# Recognition of Marinomonas RecX by a minibinder

The surface of the Marinomonas regulatory protein RecX covered by this 92-residue minibinder was largely helical. It ran from a stretch of leucine, tryptophan and small residues, through a charged loop, to a patch of aromatic side chains and lysines.

Target sequence: MSEQDARNYALWLLGAREHSTKELQQKLARKGYEQDAIDNAIHYLLELNYLSDERYAEAFSRSKAAKPLGKQRILNELRMKGIPEQMAKHALNSLEVDWFELALELKQRKFGNAVEKDFKARAKQTRYLVYRGFSFDEVKYATEWSEED

Starting binder sequence: SKLIELNREGQDVMGELLRFFRAEFGKGAYDEEDDANRGETPEERRARQRRRRKARYEAAIEFLRTKPIKDEETRRQLIELFQNAYREFLAN

This is the structural model for those sequences.
């Protein structure tokens, strides 16, 4: 009974989105299922391919890049979800995303198109883009970009 | 313990249902932090989440009733599972 209940609850969660194995285990534990029931449910879901860390990493990365977040923050968040670093890097590479352009789009949306000349205001833009996970080179590109005139 | 056989006759019915759910209800699903920032009261958030769950139960039952499913026992068992869960959900 508790094993079938854990499996059914896990399937409901997976209907909303992909989950990492670690995240699903944590949700089942918080719901109150015994560890044996959790282990059996996870094994069942992996065997039937209803649960996949690889699919989770790809779906998570695509969703976060669309906000956007930068690579470093997405990698850190995937690590917190139990995704191996090589799997997380593979997921990010598969997105075929121009990270420089994403940083620029975020800068323009948040701060406008003009290149900021005030030192303090420019530092604020840099801190925000770094916080969002963009590399120093991507932030430099985004904050210095202007249309030719 | 009794396990529902979900891949009978070469058809992965549960996998089809999961893909259907994600296509119909999956937008914003990875943004749980943003969900908390909607400016809702706790009561408003619970009401919204209840409406979403209701819609998913209804969509699951409709999917199972209308889609081509090769194994009628699989269809019947899954419909019964979701109907029972839906009735329990409505009672609470």
């Amino acid at each position: 009974m508790s094993e079938q209940d854990a499996r059914n609850y896990a399937l409901w969660l997976l209907g909303a989105r992909e989950h990492s194995t670690k995240e699903l285990q944590q949700k089942l534990a918080r719901k109150g299922y015994e560890q044996d029931a959790i282990d059996n449910a996870i094994h069942y879901l992996l065997e039937l391919n209803y649960l996949s860390d690889e699919r989770y990493a790809e779906a998570f990365s695509r969703s976060k890049a669309a906000k956007p977040l930068g690579k470093q923050r997405i990698l850190n968040e995937l690590r917190m979800k139990g995704i191996p670093e090589q799997m997380a890097k593979h997921a990010l590479n598969s997105l075929e995303v121009d990270w420089f352009e994403l940083a620029l789009e975020l800068k323009q949306r948040k701060f406008g198109n003009a290149v900021e000349k005030d030192f303090k205001a420019r530092a604020k833009q840099t801190r925000y883009l770094v916080y969002r996970g963009f590399s120093f080179d991507e932030v430099k590109y985004a904050t210095e970009w202007s249309e030719e005139d | 313990s009794k396990l529902i056989e979900l891949n009978r006759e070469g058809q992965d019915v549960m996998g089809e249902l999961l893909r259907f759910f994600r296509a119909e209800f999956g937008k914003g699903a990875y943004d749980e932090e943003d969900d908390a920032n909607r400016g809702e009261t706790p009561e408003e958030r619970r009401a919204r989440q209840r409406r979403r769950r209701k819609a998913r139960y209804e969509a699951a039952i409709e999917f199972l009733r209308t889609k081509p499913i090769k194994d009628e026992e699989t269809r019947r068992q899954l419909i019964e599972l979701f109907q029972n869960a839906y009735r329990e959900f409505l009672a609470n």

All structures and changes in binding were computed, and none was measured at the bench. Each round made one mutation in the working design, the best variant up to that point, and was judged against it.

## Round 1: Binder Met14

Leucine in place of Met14 was predicted to leave binding about the same, and methionine was kept. From the binder's first helix, either side chain rested against the target's Leu11 and Tyr50. This nonpolar patch apparently accepted a branched side chain as readily as a linear one of similar size.

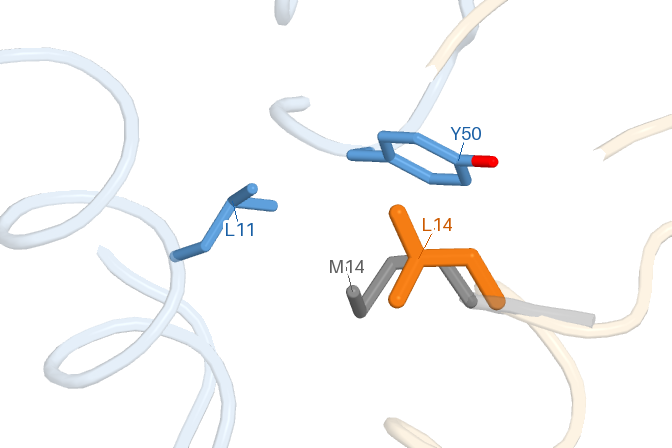
Leucine (orange) in place of Met14 (gray), with the target's Leu11 and Tyr50 in blue. Only one of the repeated predictions is pictured each time, with dashes for its possible hydrogen bonds; the discussion ignores those that don't recur across predictions.

## Round 2: Binder Tyr30

Leucine in place of Tyr30 was predicted to destabilize the complex greatly and was discarded. This loop tyrosine had lain against the target's Arg17, Tyr56, Ala59, Phe60 and Ser63. Its hydroxyl hydrogen-bonded to the backbone of target Glu18, and its own backbone to target Lys64. The variant could not be placed reliably, plausibly because leucine offers neither a broad ring nor a hydroxyl.

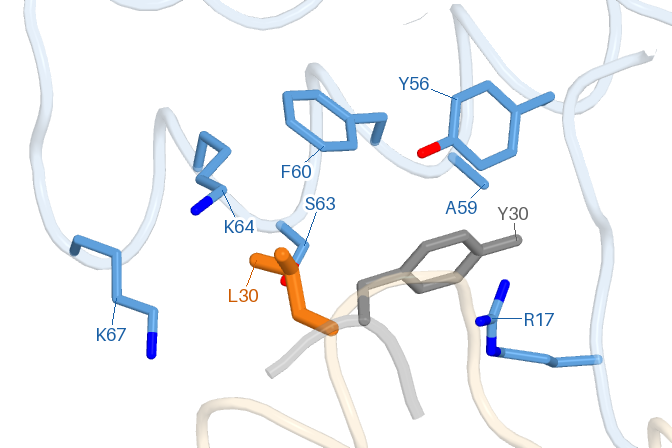
Leucine in place of Tyr30, with the target's Arg17, Tyr56, Ala59, Phe60, Ser63, Lys64 and Lys67.

## Round 3: Binder Ala29

Tyrosine in place of Ala29 was predicted to impair binding severely, so alanine stayed. In the same loop, alanine had nestled against target Arg17 and hydrogen-bonded to it through the backbone. No dependable binding arrangement emerged with tyrosine, suggesting that a large ring obstructed this close approach.

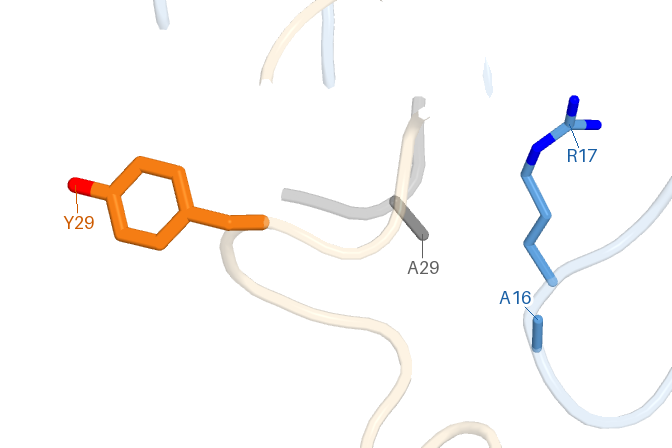
Tyrosine in place of Ala29, superimposed on the earlier design's pose, with the target's Ala16 and Arg17.

## Round 4: Binder Phe82

Tryptophan in place of Phe82 was predicted to stabilize the complex greatly, and this variant became the working design. Phenylalanine, in the fourth helix, had made no persistent contact with RecX. Tryptophan met the target's Leu11 and Trp12, its larger ring probably bridging a gap to this nonpolar surface.

The binder also shifted. Its Ser1 backbone gained a hydrogen bond to target Asp5, its Glu5 formed a salt bridge with target Arg7, and its Gln11 reached target Leu48, while its Asp12 parted from target Tyr50.

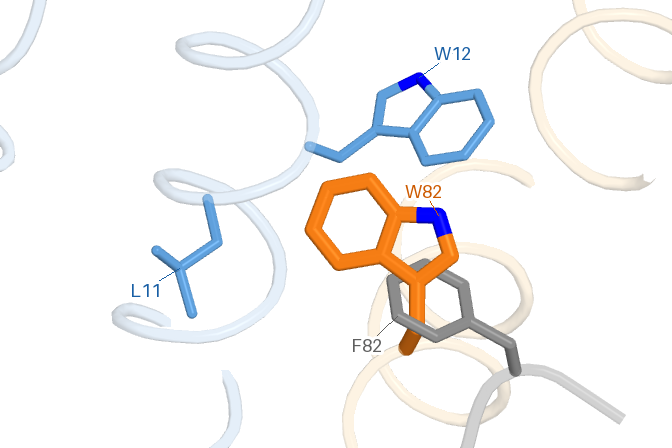
Tryptophan in place of Phe82, with the target's Leu11 and Trp12.

## Round 5: Binder Glu88

Leucine in place of Glu88 was set aside, as it was predicted to impair binding sharply. This fourth-helix glutamate had touched the target's Asp5, Tyr9 and Tyr33, hydrogen-bonding to the last. Leucine kept only the Asp5 contact, and the interactions of binder Ser1, Glu5 and Gln11 gave way to others. Glutamate's contacts seemingly outweighed any repulsion from the similarly charged Asp5.

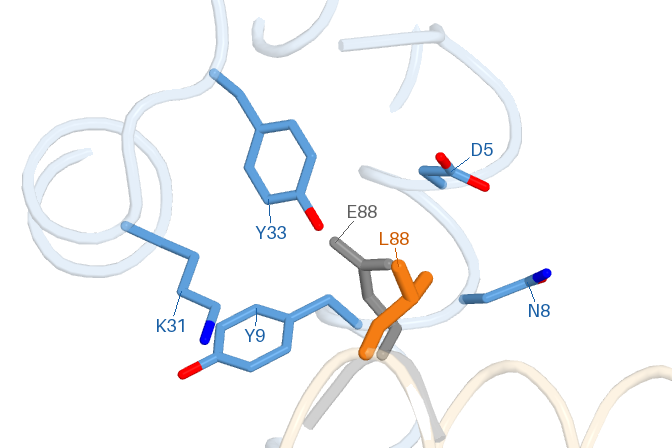
Leucine in place of Glu88, with the target's Asp5, Asn8, Tyr9, Lys31 and Tyr33.

## Round 6: Binder Leu81

With isoleucine in place of Leu81, predicted binding hardly changed, and the working design stood. Leucine, in the fourth helix, had only grazed the target's Asn8 and Leu11, and isoleucine brushed these and target Gln4. So marginal a contact probably did little to distinguish the two isomers.

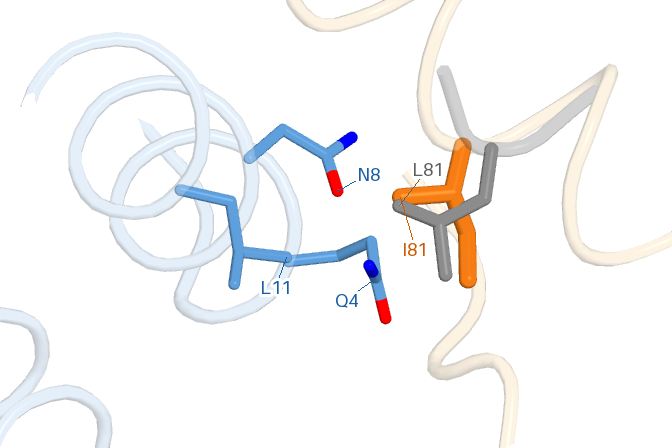
Isoleucine in place of Leu81, with the target's Gln4, Asn8 and Leu11.

## Round 7: Binder Ala85

Leucine in place of Ala85 was predicted to destabilize the complex strongly and was not retained. Alanine had sat against target Asn8, which leucine, although larger, merely skimmed. Binder Leu81 settled against that asparagine and binder Asp12 returned to target Tyr50, but the contacts of binder Ser1, Glu5 and Gln11 were lost. The added bulk may have unseated the fourth helix.

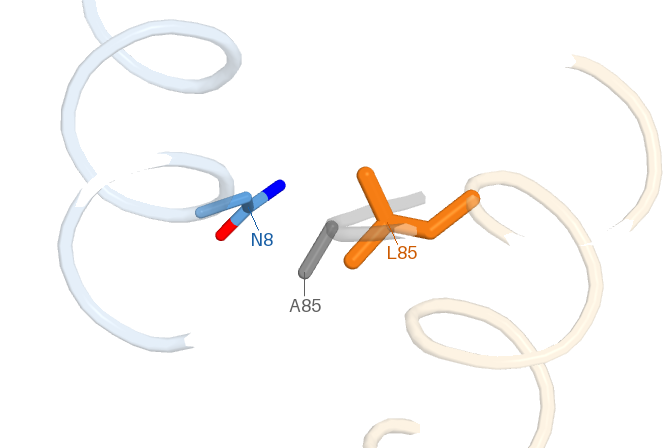
Leucine in place of Ala85 beside target Asn8, with the old binder superimposed on the new pose.

## Round 8: Binder Phe21

With histidine in place of Phe21, binding was predicted to be badly impaired, and phenylalanine remained. Both first-helix rings covered target Gly15, but with histidine the binder moved, trading contacts at its Ser1, Glu5 and Gln11 for ones at its Ile4 and Asp12. Glycine has no side chain to offer a hydrogen bond, so burying a polar ring there may have been costly.

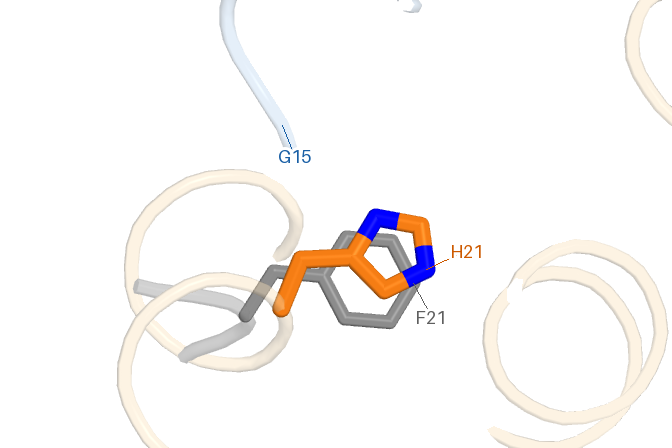
Histidine in place of Phe21, with target Gly15.

## Round 9: Binder Gly26

Aspartate in place of Gly26 brought a large predicted destabilization and was dropped. The loop glycine had lightly touched target Ala16, whereas aspartate found no lasting partner. The binder changed position and lost the contacts of its Ser1, Glu5 and Gln11. The faint local contact explained little, though the loop may have needed a backbone conformation that favors glycine.

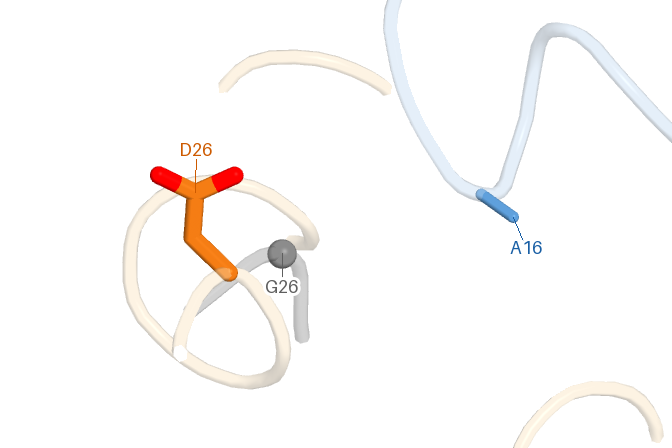
Aspartate in place of Gly26, with target Ala16.

## Round 10: Binder Ala29

Tyrosine in place of Ala29, now in a binder carrying Trp82, was predicted to impair binding severely and was rejected. Alanine had held target Arg17 through close packing and a backbone hydrogen bond, while the variant's placement was uncertain. The tryptophan evidently could not compensate for a disturbed loop.

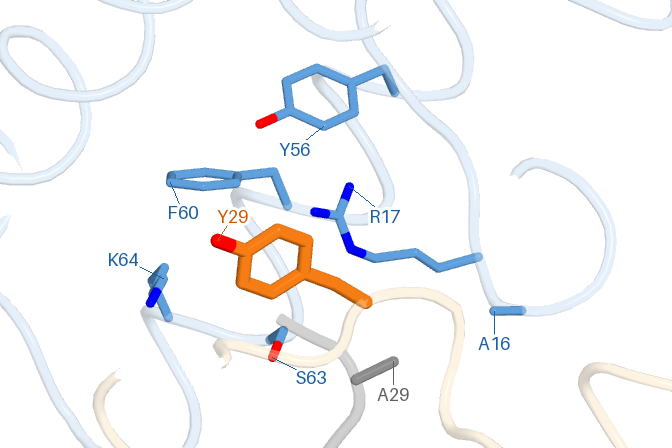
Tyrosine in place of Ala29, overlaid on the earlier design's pose, with the target's Ala16, Arg17, Tyr56, Phe60, Ser63 and Lys64.

## Round 11: Binder Ala85

Phenylalanine in place of Ala85 was predicted to destabilize the complex greatly, leaving the working design unchanged. The ring kept alanine's contact with target Asn8 and added target Trp12. Yet, as with leucine, the interactions of binder Ser1, Glu5 and Gln11 were replaced by others. Both results suggested that a larger residue here disturbed the wider interface, even when it touched more locally.

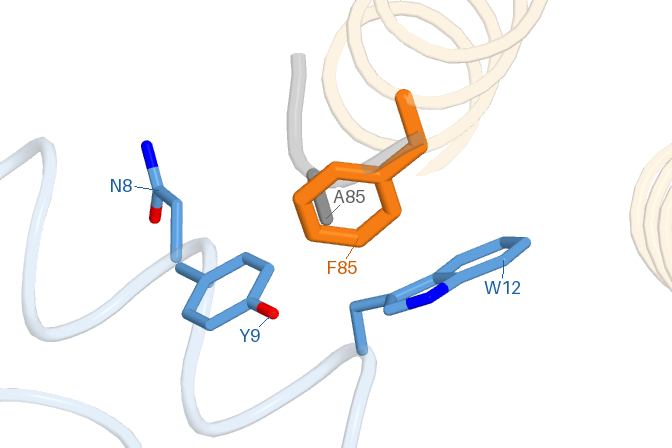
Phenylalanine in place of Ala85, with the target's Asn8, Tyr9 and Trp12.

## Round 12: Binder Phe21

Leucine in place of Phe21 was predicted to improve binding, and it joined Trp82 in the working design. Leucine covered target Gly15 as phenylalanine had, and binder Arg56 now reached that glycine too. Taken with the histidine result, this suggested a preference for a nonpolar side chain, with the smaller leucine perhaps leaving room for the arginine.

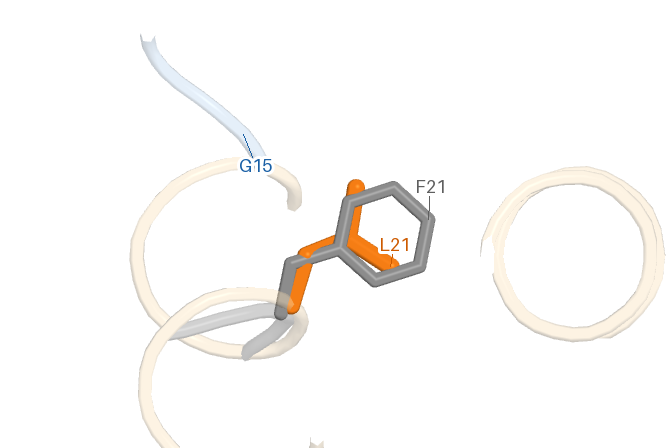
Leucine in place of Phe21, with target Gly15.

## Round 13: Binder Arg56

Tryptophan in place of Arg56 was predicted to impair binding heavily and went no further. From the third helix, arginine had stretched along the target's Trp12, Gly15 and Ala16, hydrogen-bonding to the Trp12 backbone. Tryptophan touched the target's Leu11, Trp12 and Gly15 but lacked that bond. Binder Trp82 also parted from target Trp12, and binder Leu18 from target Leu14. These losses probably outweighed new contacts made by the first helix.

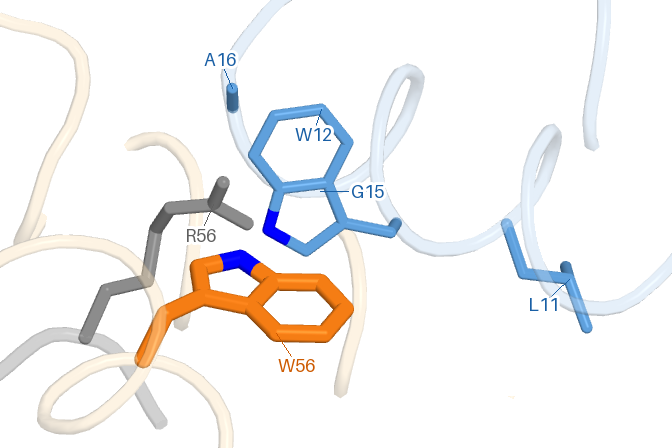
Tryptophan in place of Arg56, with the target's Leu11, Trp12, Gly15 and Ala16.

## Round 14: Binder Ala29

Tyrosine in place of Ala29, this time alongside binder Leu21 and Trp82, was predicted to destabilize the complex greatly, and alanine was retained. The binder shifted, and tyrosine formed no consistent contact to replace alanine's hold on target Arg17. The same outcome in three backgrounds pointed to a local limit on size.

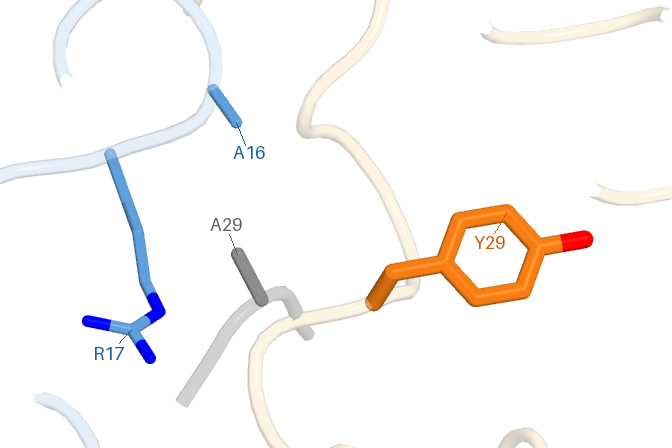
Tyrosine in place of Ala29, with the target's Ala16 and Arg17.

## Round 15: Binder Glu32

Asparagine in place of Glu32 was predicted to be roughly neutral for binding and was not adopted. In the second helix, glutamate had formed a salt bridge with target Arg17 while lying near the negative charge of target Glu23. Asparagine had no regular partner, and the salt bridges from binder Asp31 and Asp34 to target Lys64 and Lys67, respectively, also disappeared. Relief of repulsion may have offset the losses, or these ion pairs may have contributed little.

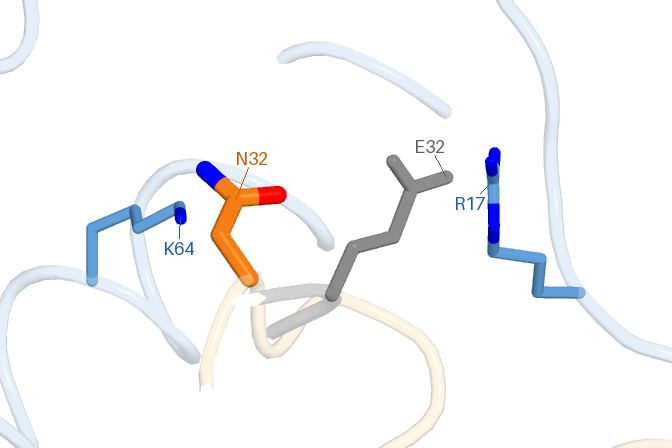
Asparagine in place of Glu32, with the target's Arg17 and Lys64.

## The highest-ranked design

The best variant was that of round 12, with leucine in place of Phe21 and tryptophan in place of Phe82. Together these mutations were predicted to improve binding greatly over the start, and the interface was modelled with confidence.

Final binder sequence: SKLIELNREGQDVMGELLRFLRAEFGKGAYDEEDDANRGETPEERRARQRRRRKARYEAAIEFLRTKPIKDEETRRQLIELWQNAYREFLAN

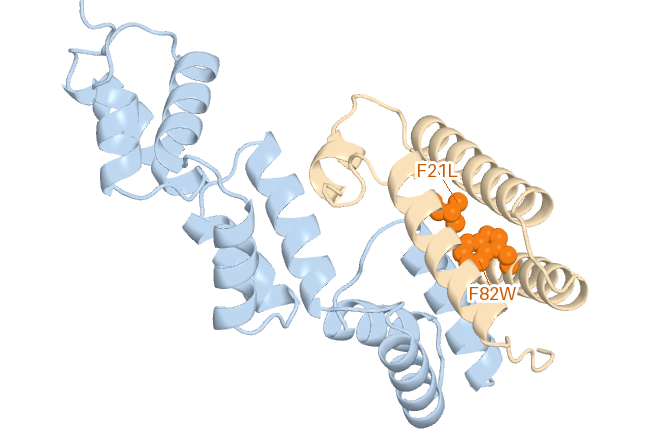
The whole final complex, with RecX pale blue, the binder pale orange, and binder Leu21 and Trp82 as orange spheres.

## What the predictions favored

The predictions favored nonpolar side chains sized to fit the target helix bearing Leu11, Trp12 and Gly15. On the binder, this meant a large tryptophan at position 82 and leucine at 21, supported by Arg56 with its hydrogen bond to the target backbone. In the binder's loop, Tyr30 supplied a ring and a hydroxyl to the site around target Arg17 and Phe60. Binder Glu88, hydrogen-bonded to target Tyr33, was preferred to leucine despite a nearby like charge.

Small residues were favored at binder positions 26, 29 and 85, while positions 14, 32 and 81 tolerated the replacements tried. The changes to avoid, by these predictions, were bulk at 29 or 85, aspartate at 26, a polar ring at 21, and hydrophobic substitutes that sacrificed the side-chain hydrogen bonds of binder Tyr30, Arg56 or Glu88.